A phenylalanine sits on a helix of the target, a gamma-glutamylcyclotransferase family protein from Elysia, with an acidic residue on either side and a tryptophan one turn away. This mixed aromatic and charged surface, together with nearby loops, is the site addressed here by a nanobody.

Target sequence: MSHDKDQHYVFVYGTLKTGQPNHYYLTEDFSTGKATLLGTGETMHAFPLVVATVNNLPFLLPVEGKGENVQGEIYEIDDQKLYWLDDFESHPSWYKREIIEIRLMDGTLKVEGQVMTKGDVCQCWVYFLPGYKPEMLALKMLKSYASLSPDHLPYNTNEEMTSLEDT

Starting nanobody: QVQLVESGGGLVQPGGSLRLSCVDSRSILGLYIMNWYRQAPGKERELVAALLKSGTTNYADSVKGRFTISRDNAKNTVYLQMRDLKPEDTAVYYCNLPSAIPGLGNPWGQGTQVTVSS

Computed backbone of the complex, before any changes:
């Protein structure tokens, strides 16, 4: 197998989703490469999705079996967008991306000539926070993130995080 | 808190040149993506040039071949070299750091005014 080196699939669960604060950078900024929304999906295995830090950031923690089957969006992206996302997410020093299985919930996608639809499983890049502090596992675990939510305060950039390792 | 300070704007005749500077108070410019944007009166802010961490550059079609983004890490400065300026380049120019890390580089500064007229 190989992904065509010009095409990758990424699953976004946080501020890059449609309607969320950083979405512009994913789909509307020409400098970042190309991204095409293919549909919505959820993680095949449960993972903790928590909102933490003074900025109310969403983090997906690499603790399989805890939390929820997390919902998000699947994008087809080019190499330029993948490298841009790595810089944007400060990979690998902060977020680290891994390939995981995503069950398609809506939309269609075409992988090496094969059409996939609702219920099918595809492999996507996802950005995890591997250096999380154990206290984050005591936070409310979400199935889906939105900046405006009764479960937490909104995403904000007015506060400064104390360090990349801080939660 | 990271603060970005733009400078180097001014009044210039068509065909002229200006070099804009973006200085970062925390000396972190080499670690992040740096974009230049502009906003003309009554228009939306638009991306003009981008400099990725790798050194890759991208430009809006309207400025390709005329504008060059660059970085001098020793001076903690990102530049936008503008040549062959046209009246439609008249705008306030801003630098900005797109990042998932809030507070490291996403406050918009005051910008620097560029006016191109005879």
């Amino acid at each position: 197998m190989s992904h065509d080196k010009d095409q990758h699939y990424v699953f976004v669960y946080g501020t890059l989703k449609t309607g969320q604060p950083n979405h512009y950078y994913l789909t509307e900024d020409f400098s970042t490469g190309k991204a095409t929304l293919l549909g919505t999906g959820e993680t095949m295995h449960a993972f903790p999705l928590v909102v933490a830090t003074v900025n109310n950031l969403p983090f997906l923690l690499p603790v399989e079996g805890k939390g929820e089957n997390v919902q998000g969006e699947i994008y087809e992206i080019d190499d330029q967008k993948l490298y841009w996302l790595d810089d944007f997410e400060s990979h690998p020093s902060w977020y680290k991306r891994e390939i995981i299985e995503i069950r398609l919930m809506d939309g269609t996608l075409k992988v090496e000539g094969q059409v996939m639809t609702k219920g099918d499983v595809c492999q996507c890049w996802v950005y995890f926070l591997p250096g999380y502090k154990p206290e984050m596992l005591a936070l409310k675990m979400l199935k889906s993130y939105a900046s405006l939510s009764p479960d937490h305060l909104p995403y904000n950039t007015n506060e400064e995080m104390t360090s990349l390792e801080d939660t | 808190q990271v603060q970005l300070v733009e400078s180097g704007g001014g009044l210039v005749q068509p065909g002229g040149s200006l070099r804009l500077s973006c200085v970062d108070s925390r000396s972190i410019l080499g670690l992040y993506i740096m974009n230049w944007y502009r906003q003309a009166p009554g228009k939306e802010r638009e991306l003009v040039a981008a400099l990725l961490k790798s050194g890759t550059t991208n430009y809006a079609d309207s400025v390709k071949g005329r504008f060059t983004i660059s970085r001098d890490n020793a001076k903690n400065t990102v530049y936008l070299q503008m040549r062959d300026l046209k009246p439609e380049d008249t705008a306030v120019y801003y630098c900005n750091l797109p990042s998932a890390i809030p507070g490291l580089g996403n406050p918009w500064g005051q910008g620097t005014q560029v006016t191109v007229s005879s």

Residues are numbered sequentially along each chain, not by an antibody scheme. The phenylalanine is target Phe88, flanked by Asp87 and Glu89, and the tryptophan is Trp84. At the start, the nanobody's CDR1 and CDR2 meet this helix, while CDR3 reaches from target Tyr25 past Phe88 into the loops. All structures are computed, and each effect on binding is a prediction drawn from the modelled interface, not a measurement. Every trial mutates the best nanobody so far, called the reference.

## Trial 1: Position 99

Ser99→Phe, in CDR3, is predicted to be deleterious. The serine only grazes target Phe88, and with phenylalanine the nanobody cannot be placed reliably. A second aromatic ring could in principle stack there, but the loop may lack room for it. The starting design remains the reference.

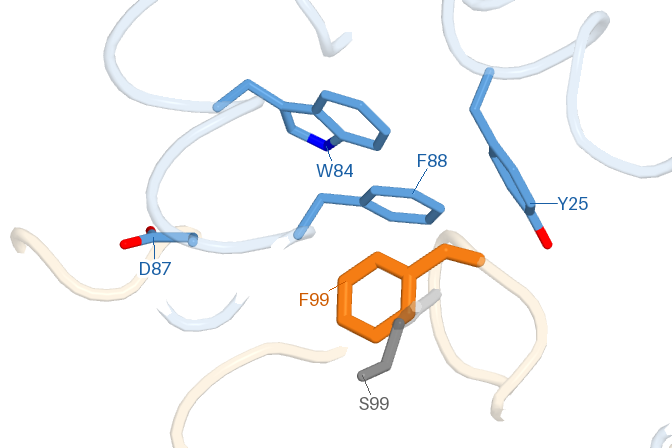
Ser99→Phe is overlaid on the reference pose near target Tyr25, Trp84, Asp87 and Phe88, with the old side chain gray, the new one orange and target residues blue. Only one of the repeated predictions is pictured each time, with dashes for its possible hydrogen bonds; the text counts only contacts that most of the models share.

## Trial 2: Positions 53 and 102

Lys53→Arg/Pro102→Asp is predicted to be deleterious. In the reference, Lys53 of CDR2 lies against target Asp87, and Pro102 of CDR3 against target Asn55, Leu57 and Thr157. The variant has no dependable binding geometry. Arginine keeps the positive charge, whereas aspartate replaces a rigid ring with an acid, but either mutation could be responsible.

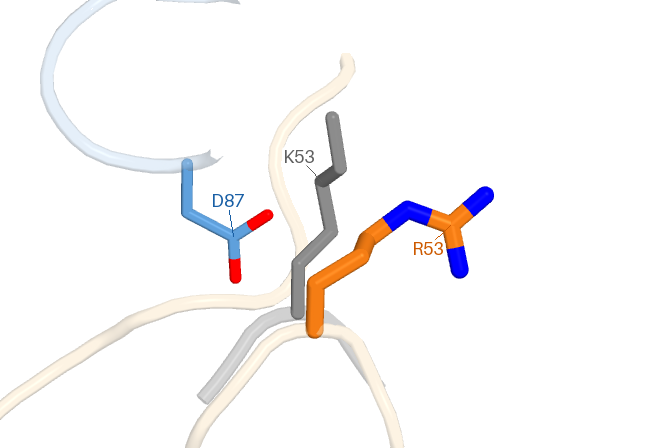
Lys53→Arg is overlaid on the reference pose beside target Asp87.

## Trial 3: Position 98

The CDR3 mutation Pro98→Trp is predicted to be deleterious. Proline rests on target Tyr25, while the tryptophan variant finds no convincing placement. The large, rigid indole may not fit among the target's own rings.

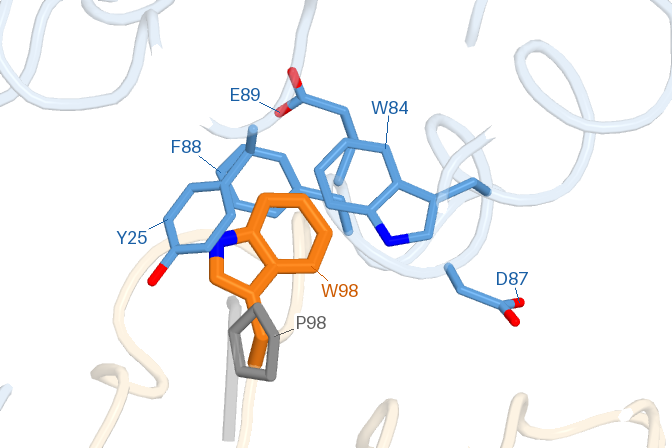
Pro98→Trp is overlaid on the reference pose among target Tyr25, Trp84 and Phe88.

## Trial 4: Positions 33 and 98

Ile33→Met/Pro98→Leu is predicted to be strongly beneficial. In CDR1, methionine keeps isoleucine's contacts with target Trp84 and Asp87 and adds Phe88. In CDR3, leucine keeps target Tyr25 and also reaches Phe88. Framework Tyr37 now meets target Tyr25 and hydrogen-bonds to Asp29, while the nanobody's Asn58 gives up its hydrogen bonds to target Ser31 and Gln80.

Fuller aliphatic coverage of the aromatic patch plausibly explains the gain, although this trial cannot divide the credit. Both mutations enter the reference.

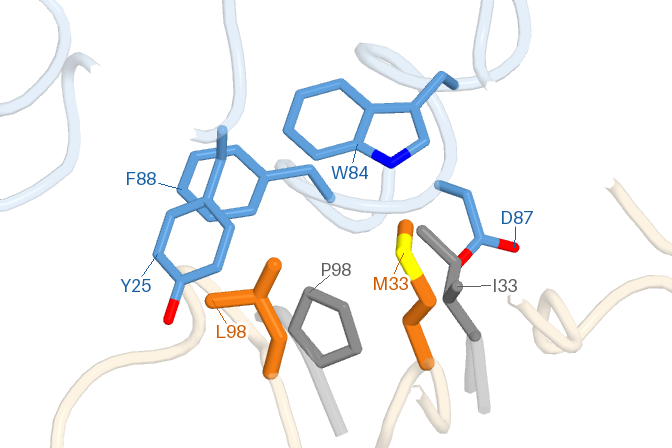
Ile33→Met/Pro98→Leu appears with target Tyr25, Trp84, Asp87 and Phe88.

## Trial 5: Position 99

Ser99→Gln is predicted to be strongly deleterious. Serine makes only marginal contact with target Phe88 and Ser90, yet its replacement leaves the complex without a reliable arrangement. Since both an aromatic and a polar substitute fare poorly, size seems a likelier constraint than polarity.

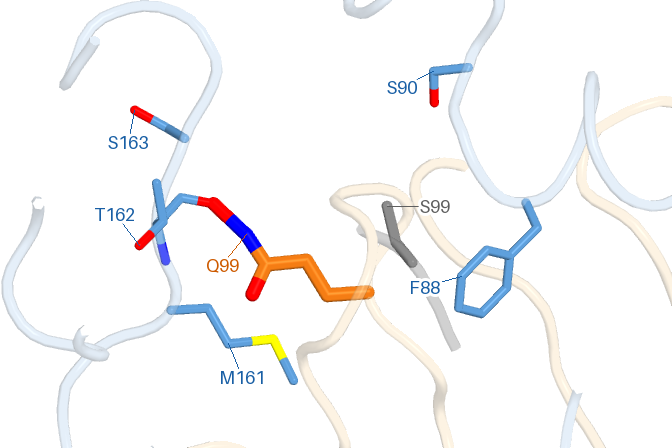
Ser99→Gln is shown near target Phe88, Ser90 and Met161.

## Trial 6: Position 105

Further along CDR3, Gly105→Ser is predicted to be beneficial. Glycine merely brushes target Thr157 and Glu159, whereas serine hydrogen-bonds to Glu160. A small hydrogen-bond donor suits this acidic loop, which probably accounts for the improvement. Elsewhere, the backbone of nanobody Ser54 gains a bond to target Asp87, and Pro102 exchanges target Thr53 for Thr167. Ser105 is carried forward.

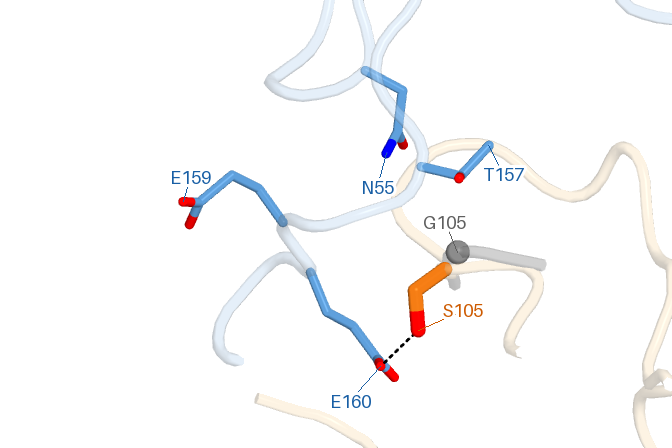
Gly105→Ser appears with target Asn55, Thr157, Glu159 and Glu160.

## Trial 7: Position 53

In CDR2, Lys53→Asn is predicted to be deleterious. Lysine lies along target Asp87, forms a salt bridge with it, and hydrogen-bonds to its backbone and to target Ser90. Asparagine retains only the bond from its own backbone to Asp87. It appears too short to maintain the wider network, although CDR3 contacts also rearrange.

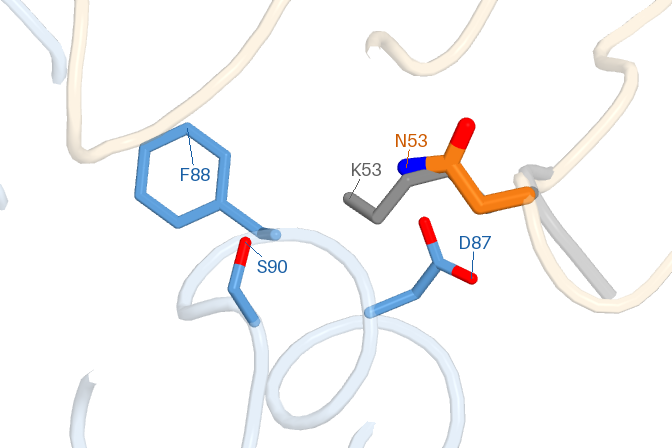
Lys53→Asn is shown beside target Asp87, Phe88 and Ser90.

## Trial 8: Positions 98 and 105

Together, Leu98→Phe/Ser105→Gly are predicted to be strongly deleterious. In the reference, leucine touches target Tyr25 and Phe88, and serine bonds to target Glu160; the variant's geometry is too uncertain to read. Restoring glycine undoes an earlier gain, and phenylalanine may crowd the aromatic patch, but its share is not isolated.

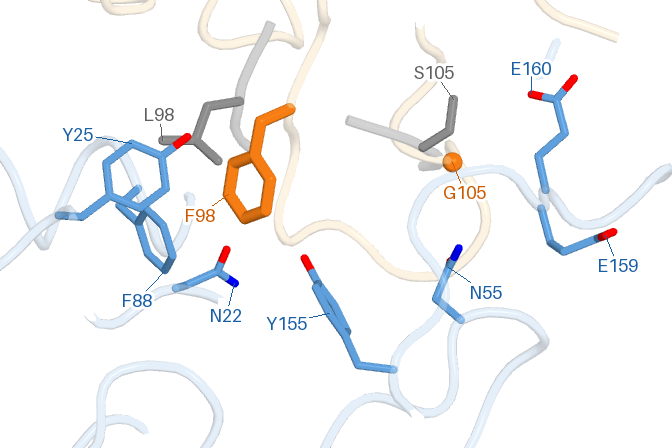
Leu98→Phe/Ser105→Gly appears with target Tyr25, Phe88, Glu159 and Glu160.

## Trial 9: Positions 31 and 104

Leu31→Val/Leu104→Gln is predicted to be strongly deleterious. Both leucines approach target Leu164, lightly from position 31 in CDR1 and more closely from 104 in CDR3. Valine has no consistent partner, and glutamine lies on target Met161 instead. The nanobody shifts, losing the salt bridges from its Arg26 and Lys53 to target Glu160 and Asp87. Disruption of a small hydrophobic cluster is a reasonable explanation.

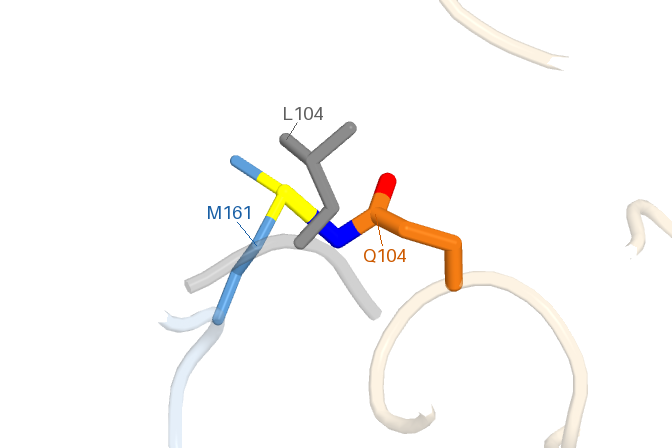
Leu104→Gln is shown near target Met161, with the reference overlaid on the new pose.

## Trial 10: Positions 50 and 105

The pair Ala50→Phe/Ser105→Arg is predicted to be strongly deleterious. In CDR2, alanine scarcely reaches target Thr32, while phenylalanine presses on Ser31, Thr32 and Trp84. Arginine, despite its complementary charge, loses serine's bond to target Glu160 and only skims Thr157. The nanobody moves, and its Tyr37 leaves target Tyr25 and Asp29. Added bulk at either position may displace more useful contacts than it creates.

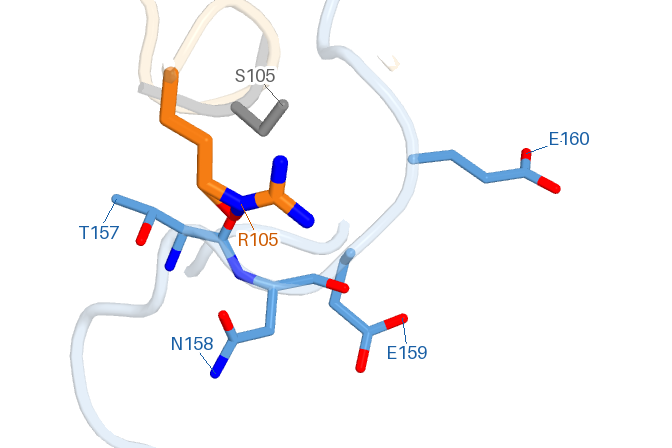
Ser105→Arg appears beside target Thr157, Asn158, Glu159 and Glu160.

## Trial 11: Positions 54 and 101

Ser54→Asp/Ile101→Val is predicted to be deleterious. In CDR2, aspartate preserves serine's contacts with target Tyr83 but loses the backbone bond to Asp87. In CDR3, valine keeps target Trp94 but no longer reaches Ser90. Nanobody Leu52 and Leu104 also part from target Trp84 and Leu164, respectively. Repulsion between the aspartates, reduced packing by valine, or both could be at work.

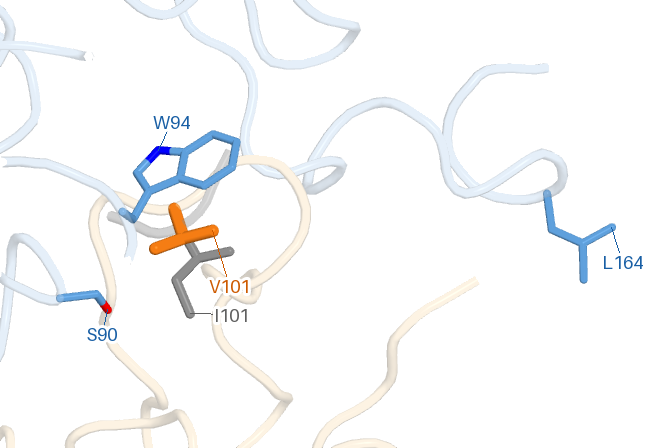
Ile101→Val is shown with target Ser90, Trp94 and Leu164.

## Trial 12: Position 33

The reversion Met33→Ile is predicted to be beneficial, and it enters the reference. Both side chains contact target Trp84, Asp87 and Phe88, and nanobody Lys53 loses its salt bridge to Asp87, so the contacts do not explain the gain. The result does suggest that Leu98, rather than methionine, drove the improvement in trial 4.

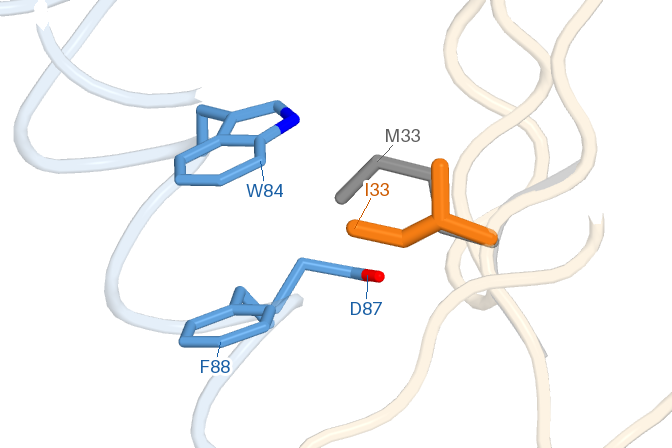
Met33→Ile appears against target Trp84, Asp87 and Phe88.

## Trial 13: Position 30

In CDR1, Gly30→Ser is predicted to be neutral. Neither residue has a persistent contact with the target, so the added hydroxyl presumably has little to offer the interface. The reference keeps glycine.

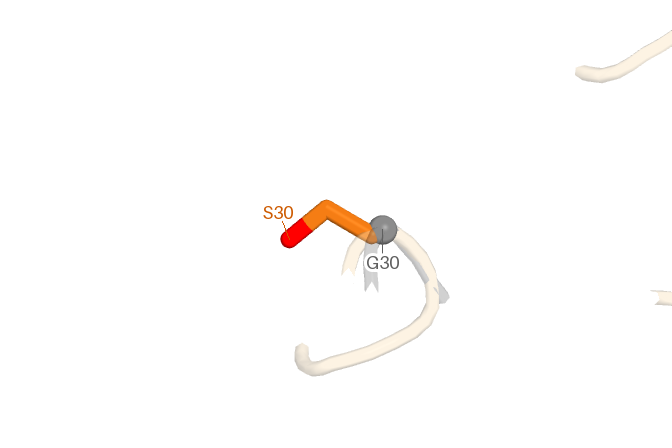
Gly30→Ser is shown with no target residue close enough to draw.

## Trial 14: Positions 101 and 102

Ile101→Trp/Pro102→Asn is predicted to be strongly deleterious. Both original CDR3 residues lie against target Trp94, with isoleucine also meeting Ser90 and proline meeting Phe59 and Thr167. No trustworthy placement emerges for the variant. The bulky indole, the loss of proline's rigid nonpolar ring, or both may spoil the loop's fit.

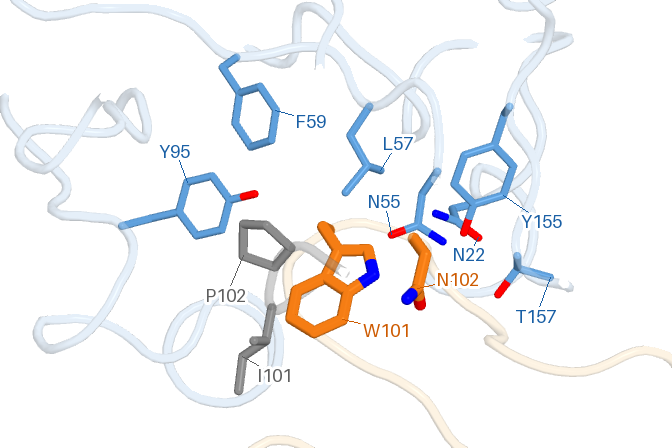
Ile101→Trp/Pro102→Asn is overlaid on the reference pose near target Asn55, Leu57, Phe59 and Tyr95.

## Trial 15: Positions 28 and 99

The combination Ile28→Leu/Ser99→Phe is predicted to be strongly deleterious. Position 28 in CDR1 loses a faint contact with target Glu160. Phenylalanine settles on target Met161, where serine had grazed Phe88, and the nanobody shifts, separating its Tyr37 from target Asp29. This fits the earlier signs of limited room at 99, though Leu28 may contribute.

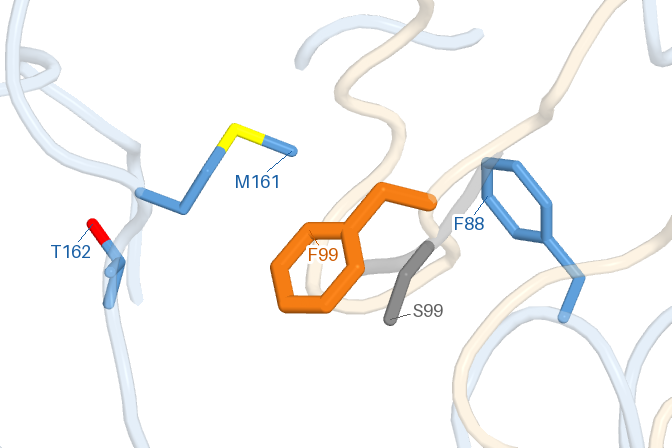
Ser99→Phe appears with target Phe88, Met161 and Thr162.

## Trial 16: Position 103

Gly103→Glu, in CDR3, is predicted to be strongly deleterious. Glycine bridges two target loops through backbone hydrogen bonds to Asn55 and Met161. Glutamate keeps the first and touches target Val54, but loses the second. A side chain probably hinders the close approach of the backbones, and its charge may be unwelcome near target Asp166.

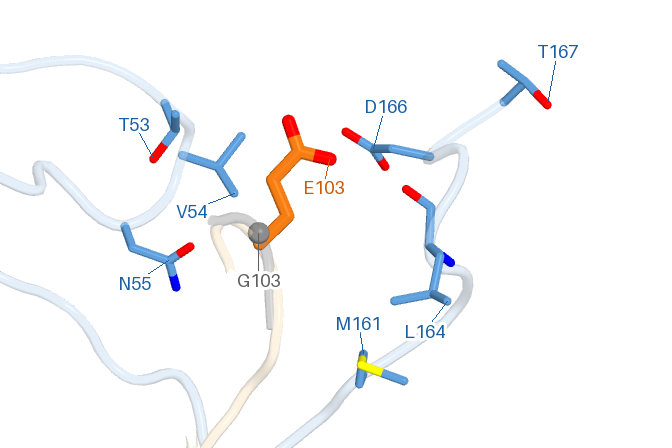
Gly103→Glu is shown among target Val54, Asn55, Met161 and Asp166.

## Trial 17: Position 106

Near the end of CDR3, Asn106→Pro is predicted to be strongly deleterious. Asparagine rests against target Thr157, while proline has no lasting contact. Hydrogen bonds from nanobody Tyr37 and Ser54 to target Asp29 and Asp87 also disappear. Proline restricts the backbone and lacks an amide hydrogen, so it may reshape the loop with effects across the interface.

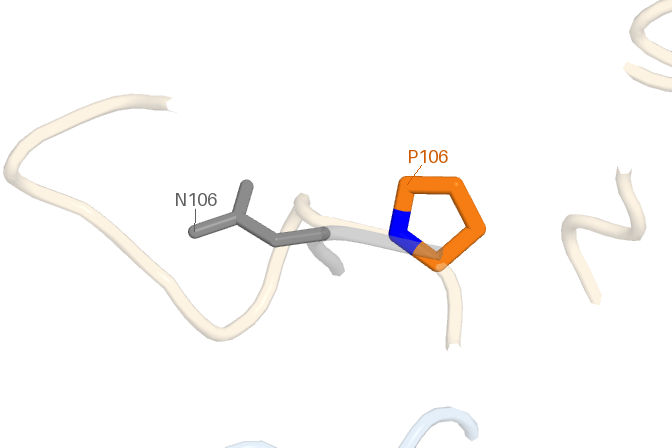
Asn106→Pro is shown with the reference overlaid on the new pose and no target residue near enough to draw.

## Trial 18: Position 101

Ile101→Leu is predicted to be neutral. Leucine holds on to target Trp94 but not Ser90. Nanobody Ala100 loses its backbone bonds to target Phe88 and Tyr95, while Gln1 gains a bond to target Asn158 and Pro102 trades target Phe59 for Thr53. These changes may offset one another, with either isomer covering Trp94 adequately. The reference keeps isoleucine.

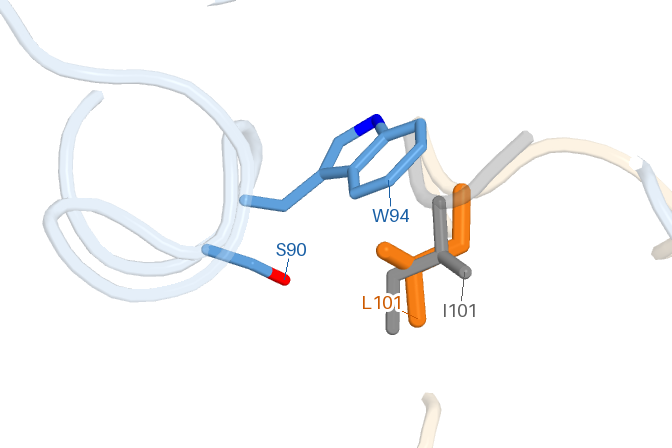
Ile101→Leu appears beside target Ser90 and Trp94.

## The resulting interface

The best design overall is the reference from trial 12: QVQLVESGGGLVQPGGSLRLSCVDSRSILGLYIMNWYRQAPGKERELVAALLKSGTTNYADSVKGRFTISRDNAKNTVYLQMRDLKPEDTAVYYCNLLSAIPGLSNPWGQGTQVTVSS

It differs from the start by Pro98→Leu/Gly105→Ser, a combination predicted to be strongly beneficial, and its interface is modelled with confidence.

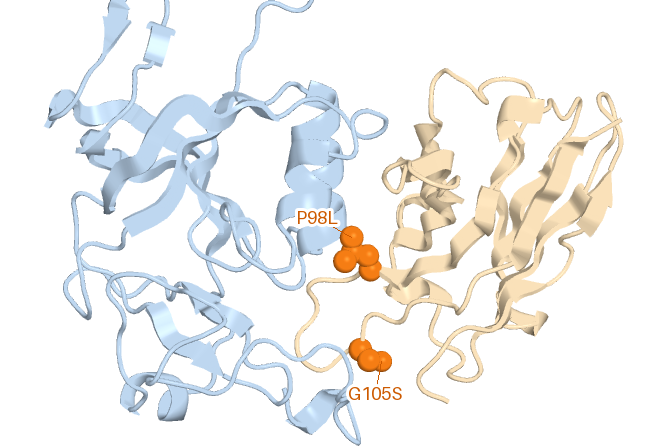
The whole final complex shows the target in pale blue and the nanobody in pale orange, with Leu98 and Ser105 as orange spheres.

The predictions favor medium-sized aliphatic side chains over the target's aromatic patch of Tyr25, Trp84 and Phe88, specifically isoleucine at nanobody position 33 and leucine at 98. Polar contacts border this core: nanobody Tyr37 bonds to target Asp29, Ser54 and Thr56 to target Tyr83, and the long Lys53 to target Asp87 and Ser90.

Along CDR3, they favor a small serine at 99, isoleucine or leucine at 101 against target Trp94, and glycine at 103 for backbone pairing. Serine at 105 engages target Glu160, which also forms a salt bridge with nanobody Arg26. Pro102 and Leu104 supply nonpolar contacts that appear worth keeping, though neither is tested alone.

The predictions disfavor tryptophan at 98, larger residues at 99, asparagine at 53, glutamate at 103 and proline at 106. Paired mutations also cast doubt on phenylalanine at 50 or 98, arginine at 105 and an acid at 54. The modelled site is best served by moderate hydrophobic bulk on its aromatic rings and a compact CDR3 whose backbone can hydrogen-bond to the surrounding loops.